# Side-chain swaps in an antibody Fv against alanine–tRNA ligase

The target was a segment of alanine–tRNA ligase from Enterobacteriaceae, the enzyme that attaches alanine to its tRNA.

Target sequence: MLATVAEGKVSLIAGVSKDVTDRVKAGELIGMVAQQVGGKGGGRPDMAQAGGTDAAALPAALASVKGWVSAKLQ

The site comprised strand residues K9–I13, K40, R44 and M47–G52, with loop residues E7, G8, G38, G39 and T53.

Starting Fv: VH: EVQLVESGGGLVQPGGSLRLSCATSGFTFSLHQMSWVRQPPGKALEWLGFIRNIIQDETTEYSASVKGRFSISRDNSQSILYLQMNTLRAEDSATYYCARSPIGFDNFDYWGQGTSVTVSS VL: DIVMTQSPSSLAVSAGEKVTMSCKSSQSYNPYNNGPLDVAWYQQKPGQSPKLLIYWNKNRESGVPDRFTGSGSGTDFTLTINGVQAEDLAVYYCKQDNSPYTFGGGTKLELK

The predicted pose of the binder on its target:
Amino acid sequence: MLATVAEGKVSLIAGVSKDVTDRVKAGELIGMVAQQVGGKGGGRPDMAQAGGTDAAALPAALASVKGWVSAKLQ
Amino acid sequence: EVQLVESGGGLVQPGGSLRLSCATSGFTFSLHQMSWVRQPPGKALEWLGFIRNIIQDETTEYSASVKGRFSISRDNSQSILYLQMNTLRAEDSATYYCARSPIGFDNFDYWGQGTSVTVSS
Amino acid sequence: DIVMTQSPSSLAVSAGEKVTMSCKSSQSYNPYNNGPLDVAWYQQKPGQSPKLLIYWNKNRESGVPDRFTGSGSGTDFTLTINGVQAEDLAVYYCKQDNSPYTFGGGTKLELK
């Protein structure tokens, strides 16, 4: 998961190795993060993107990624 | 810093062809959706089409007014956007702008200065 | 295609006045995300390229003065300038963000 803040806008990119896309999809991951930053997005199982408006929420949104991914890999 | 510079405009006869270029710098070009927008003298802005970034497989969409006549392409290694215009008509006379969308957005946060195209009748 | 209708086509005001301009869409939803229609506003000063003011209906682009306010949802969208200044002489365009993107016809702001 890569994230940038530029001029108050949040931009997100997520990638998932193709050997695990049956369990973790980049589009679902990006949706989970984007919702926390007032945004939206999508993509394919291995690569997705999103925009958002709430840069202040971004650190907490990024911190939630590890737990979410771990739950999906179980 | 982000820069967009259009070139390739000029005079062309009806039925002719012209290729416009938009040279870009200061950002990761391959990750941004890019659009072409035109404006006839004294008239409103008109979106012509876009080419998506590598995440969305660089697919294109076009306005009905130019679909089938205009083609958008990109060279990500040189960071250049192109507009191929075929079967030109008098109503295609305008200033042509390239515009960038931020990653994950559909608005246009940076615009070039424009290049002028005149199709003489 | 979604048609964007701007009104008025032009207006003249004195510096310091409040200006409100309208943008109406022919459809109220974005079919790609099942959400509300997203609108951006652009300012074009004489002889210049357009400049982004507002995105996603109400979010002000960085560097845009707070006298510019975007609002609206559904089919009705508004740009308001609270306390117009001389540098605001421009044509203002709305654009809806559902492909194929469409601009409104513009509202020309003139200062007395």

Binder residues are marked VH or VL and numbered sequentially along each chain; unmarked residues belong to the target. All structures and binding outcomes were computed predictions, not measurements.

## VH I55V/VL S62Y

VH I55, in CDR-H2, lay against I13, M47 and A48 and made a backbone hydrogen bond to R44; VL S62, in CDR-L2, touched E7. Under these swaps, predicted affinity went up, and the variant became the current lead. Valine kept its predecessor's contacts and added Q49, tyrosine still touched E7, and VH Q56 gained a hydrogen bond to Q49. Closer engagement of Q49 may have helped, although neither swap was isolated.

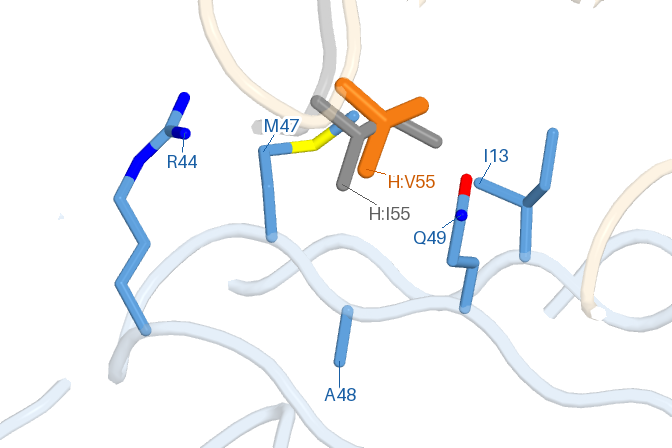
VH I55V beside I13, R44, M47 and Q49, with the old side chain gray, the new orange and target residues blue. These views use one predicted model apiece and draw its polar contacts as dashes; the text follows the consensus of the predictions, so the two can differ.

## VH I103V/VL E61I

VH I103, in CDR-H3, contacted S11 and I13, with a backbone hydrogen bond to S11; VL E61 formed a salt bridge with K9, close to the like-charged E7. The bottom line was poorer predicted binding. Valine added Q49, but isoleucine merely rested against K9, and VH Q56 left Q49. The lost polar interactions probably outweighed any relief of repulsion.

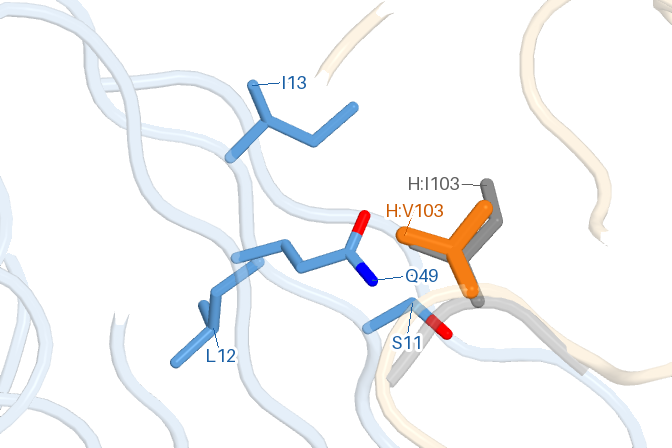
VH I103V beside S11, I13 and Q49.

## VH P102R/VL E61P

VH P102 leaned on K9, the salt-bridge partner of VL E61. With these swaps, affinity was expected to decrease sharply. No reliable pose emerged, perhaps because a positive charge arrived beside K9 just as a negative one was removed.

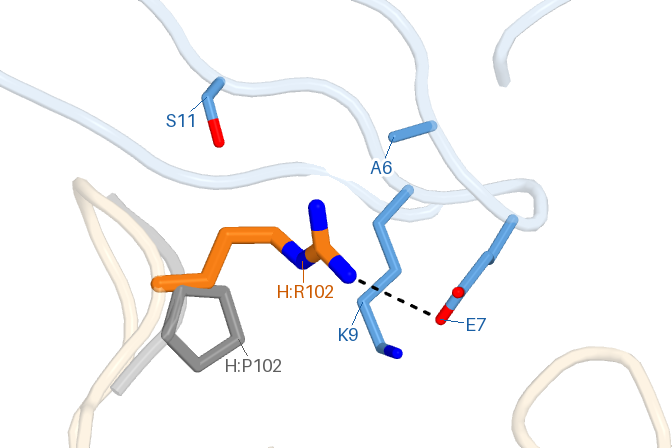
VH P102R beside E7, K9 and S11.

## VH I103M/VL Y62R

VH I103 touched S11 and I13, and VL Y62 touched E7. If these swaps were made, the prediction indicated, binding would be compromised. Arginine stayed against E7, but methionine held only S11, and VH L31 also lost I13. Uncovering that hydrophobic residue was a plausible cost.

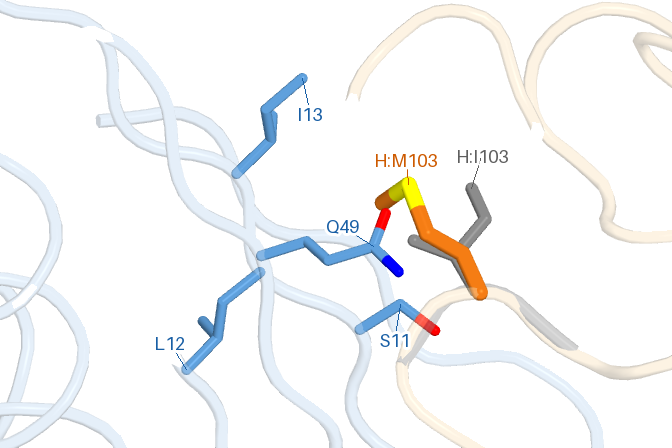
VH I103M beside S11, I13 and Q49.

## VH G104S/VL Y55R

VH G104 grazed K40 and Q49–G51, while framework residue VL Y55 lay against K9. What the swaps did to modelled binding was weaken it greatly. The Fv could not be placed with confidence; serine may have crowded the strand, or arginine repelled K9.

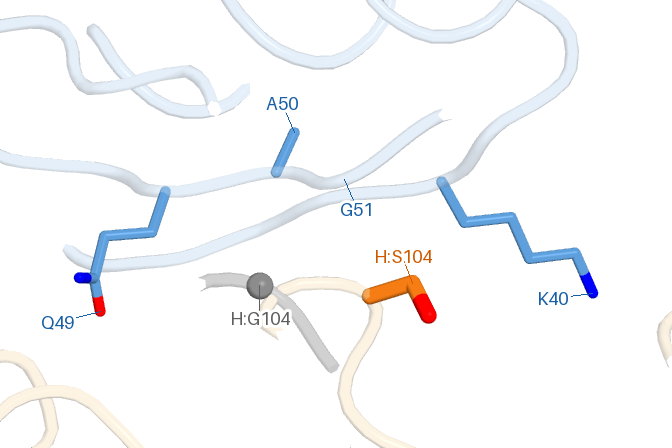
VH G104S beside K40 and Q49–G51.

## VH V55I/P102A and VL N59Y/Y62S

VH V55 contacted I13, R44 and M47–Q49, and VH P102 met K9; VL N59 skimmed T53, and VL Y62 touched E7. The complex was predicted to be looser than with the current lead. Tyrosine settled against T53 and VH D109 paired with K9, but alanine scarcely reached K9, and VH positions 55 and 56 lost Q49. Undoing the earlier beneficial pair could explain part of the decline.

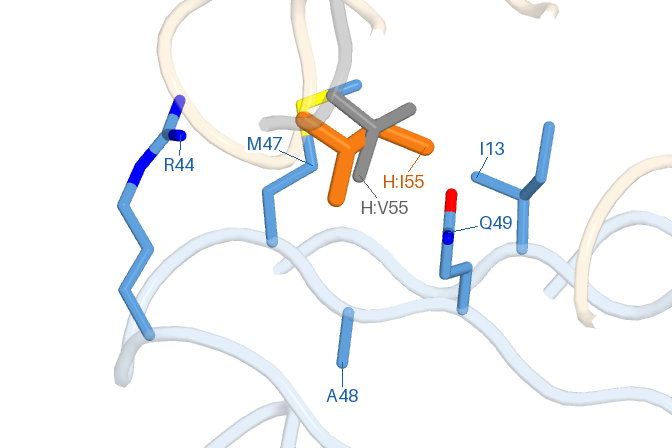
VH V55I beside I13, R44, M47 and Q49.

## VL Y55V/Y62M

These tyrosines rested against K9 and E7, respectively. Under the swaps, computed affinity went down. Methionine retained E7 and VL N59 gained T53, but valine made no lasting contact, probably being too short to reach K9.

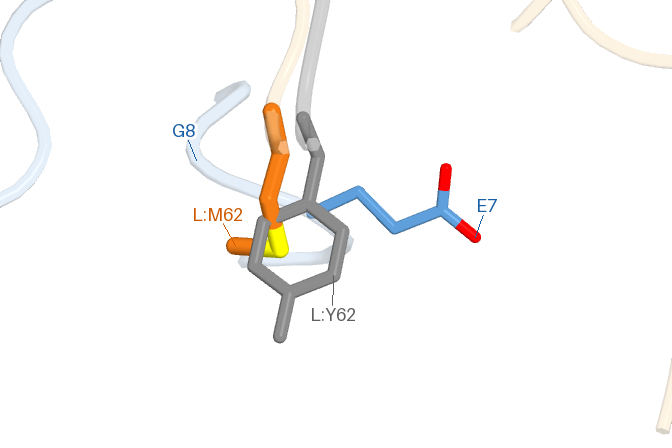
VL Y62M beside E7 and G8.

## VH D57F/G104A/Y110E and VL N59Y

VH D57 formed a salt bridge with R44, and VH Y110 hydrogen-bonded to E7; VH G104 brushed K40 and Q49–G51, and VL N59 brushed T53. The net result was much poorer predicted binding. Phenylalanine lay against R44, alanine against Q49 and A50, and tyrosine against T53, while glutamate brought negative charge near E7. VH V55 also lost its bond to R44. Added packing apparently could not replace the polar partnerships.

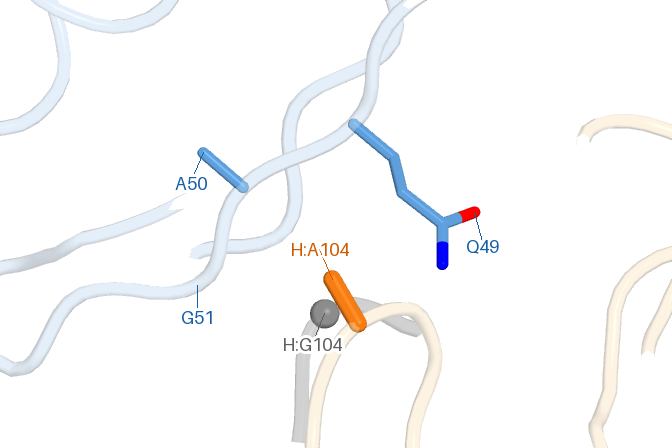
VH G104A beside Q49–G51.

## VH I103L/N107A

VH I103 engaged S11 and I13, whereas VH N107 hardly reached K9. With these swaps, affinity was expected to increase, and the variant became the current lead. Leucine kept the backbone bond and both contacts and added Q49; alanine had no stable contact. Leucine may have fitted better, but valine had also reached Q49 in a losing variant, and removing the asparagine could have contributed.

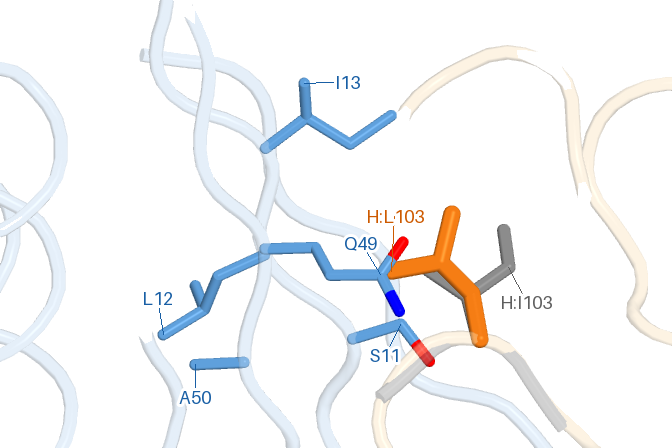
VH I103L beside S11, I13 and Q49.

## VH V55I/P102A/L103I and VL Y62S

VH V55 and VH L103 both touched I13 and Q49, VH P102 met K9, and VL Y62 met E7. Were these swaps made, modelled binding would be compromised. Serine kept E7, but neither isoleucine reached Q49, VH Q56 no longer nestled against it, and alanine only grazed K9. Thinner packing around Q49 and K9 was a likely cause.

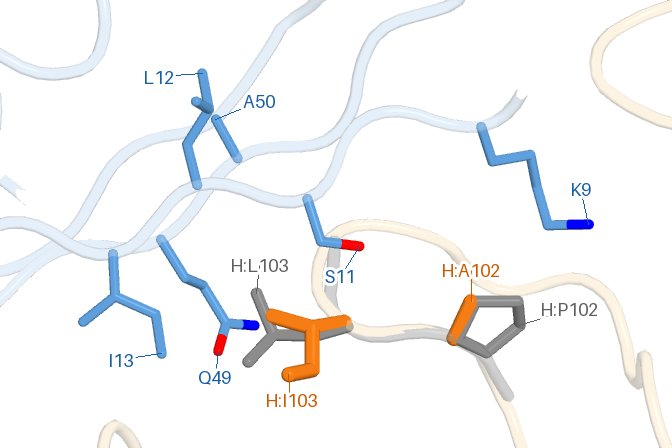
VH L103I/P102A beside K9, S11, I13 and Q49.

## VH Q56E/P102D/L103H and VL N59S

VH Q56 hydrogen-bonded to Q49, VH P102 touched K9, VH L103 spanned S11, I13 and Q49, and VL N59 skimmed T53. The swaps severely weakened predicted binding. No dependable pose was available to explain this, although two polar replacements in a nonpolar stretch of CDR-H3 were reasonable suspects.

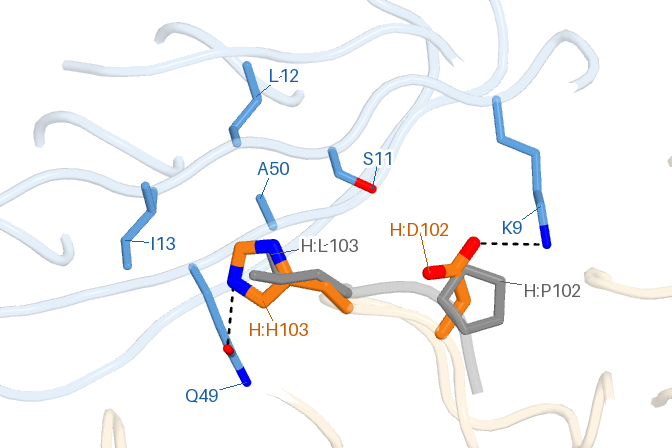
VH L103H/P102D beside K9, S11, I13 and Q49.

## VH Q56E and VL Y29L/Y32D/N98Y

VH Q56 hydrogen-bonded to Q49; the VL residues, in CDR-L1 and CDR-L3, had no persistent target contact. The complex was predicted to be tighter than with the current lead, which this variant replaced. Glutamate preserved the Q49 bond. The new VL side chains still lacked steady contacts, but VL P36 now met G39 and K40. An indirect adjustment of CDR-L1 was possible, though no single swap could be credited.

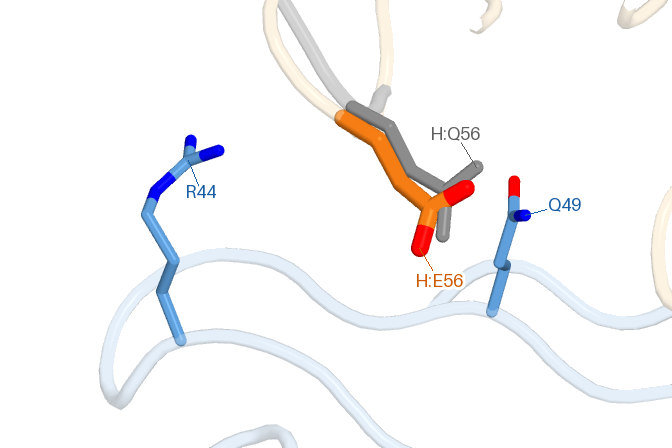
VH Q56E beside R44 and Q49.

## VH L103N/D109E

VH L103 covered S11, I13 and Q49, and VH D109 sat near E7. Under these swaps, predicted affinity fell steeply. Asparagine nevertheless hydrogen-bonded to Q49, and glutamate, still near E7, formed a salt bridge with K9. The contacts did not explain the loss; the cost of stripping water from an amide beside I13 might.

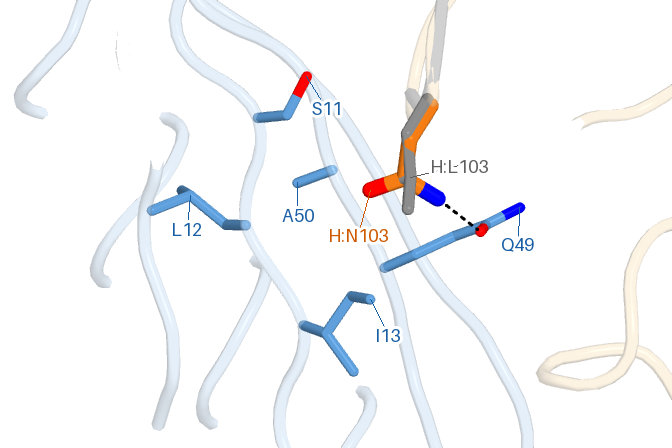
VH L103N beside S11, I13 and Q49.

## VH N53T/L103T

VH N53 hydrogen-bonded to Q49, which VH L103 touched along with S11 and I13. The bottom line was far poorer computed binding. VH T53 kept the bond and VH L31 regained I13, but VH T103 and VH E56 lacked packing against Q49. The shorter threonines probably filled this region less well.

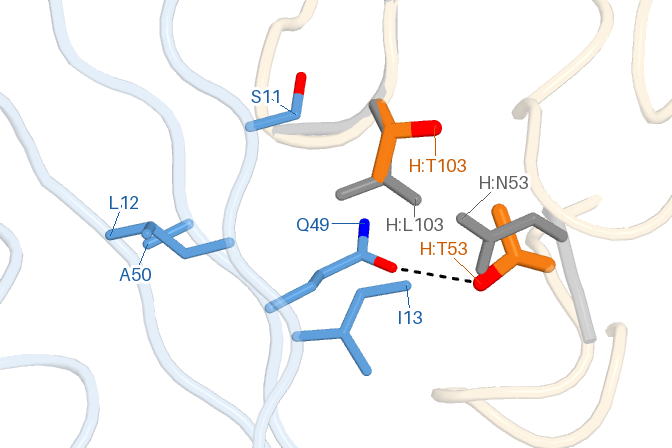
VH L103T/N53T beside S11, I13 and Q49.

## VH D57Q/F105Y

VH D57 paired with R44, while VH F105 lay over K9, G51 and G52. With these swaps, affinity was expected to decrease markedly. Tyrosine hydrogen-bonded to the backbones of V10 and G52, but glutamine only touched R44, and VH V55 lost its bond there. As with VH D57F, the missing salt bridge was a plausible cause, although burying the hydroxyl could also have been costly.

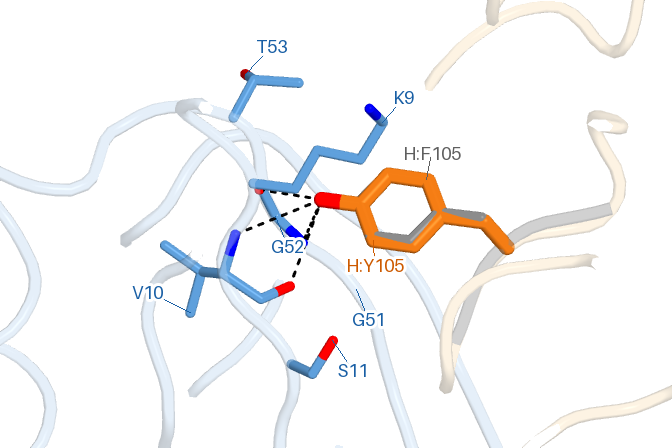
VH F105Y beside K9, V10, G51 and G52.

## VH L103R/VL Y62S

VH L103 contacted S11, I13 and Q49, and VL Y62 contacted E7. If these swaps were made, predicted binding would be badly compromised. Serine kept E7, but arginine retained only S11. VH N53 and VH E56 lost their bonds to Q49, and VH V55 left I13, suggesting that the long, charged side chain disturbed neighbouring CDR-H2.

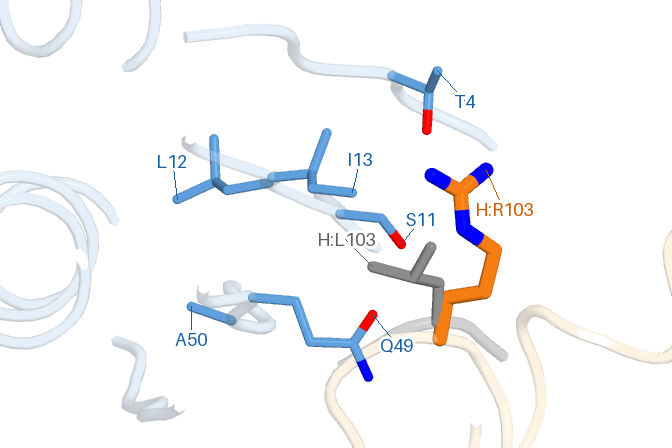
VH L103R beside S11, I13 and Q49.

## VH I55V/Q56E/I103L/N107A and VL Y29L/Y32D/S62Y/N98Y

The best design carried these accumulated swaps and was predicted to bind far better than the starting Fv, with a confidently modelled interface.

Final Fv: VH: EVQLVESGGGLVQPGGSLRLSCATSGFTFSLHQMSWVRQPPGKALEWLGFIRNIVEDETTEYSASVKGRFSISRDNSQSILYLQMNTLRAEDSATYYCARSPLGFDAFDYWGQGTSVTVSS VL: DIVMTQSPSSLAVSAGEKVTMSCKSSQSLNPDNNGPLDVAWYQQKPGQSPKLLIYWNKNREYGVPDRFTGSGSGTDFTLTINGVQAEDLAVYYCKQDYSPYTFGGGTKLELK

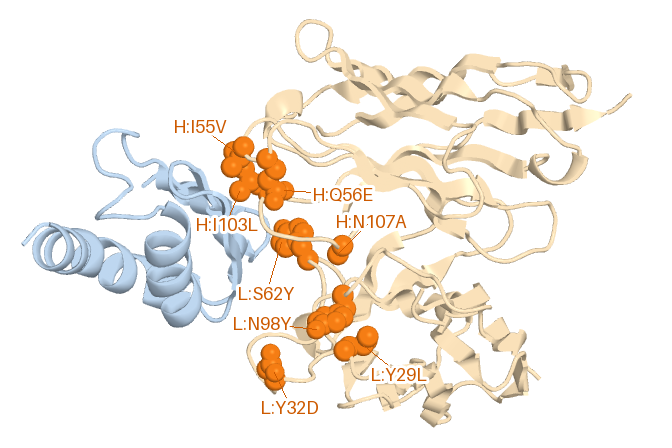
The final complex, with the target pale blue, the binder pale orange and the changed side chains as orange spheres.

The predictions favored a nonpolar centre in CDR-H3: VH P102 against K9, VH L103 across S11, I13 and Q49, VH G104 bonded backbone to backbone with G51, and VH F105 over G51 and G52. In CDR-H2, they favored compact VH V55 against I13 and M47, with VH N53 and VH E56 hydrogen-bonding to Q49.

Around this centre, acidic VH D57, VL D38 and VL E61 paired with R44, K40 and K9, respectively. Aromatic side chains completed the interface: VL Y55 at K9, VL W56 over G39, K40 and G51–T53, and VL Y62 and VH Y110 at E7.

Because swaps always came in combination, individual preferences remained inferences. The predictions argued against polar or charged residues at VH 102 and 103, enlarging VH G104, replacing VL Y55, or giving up the salt bridges to R44 and K9, even where new contacts appeared in exchange.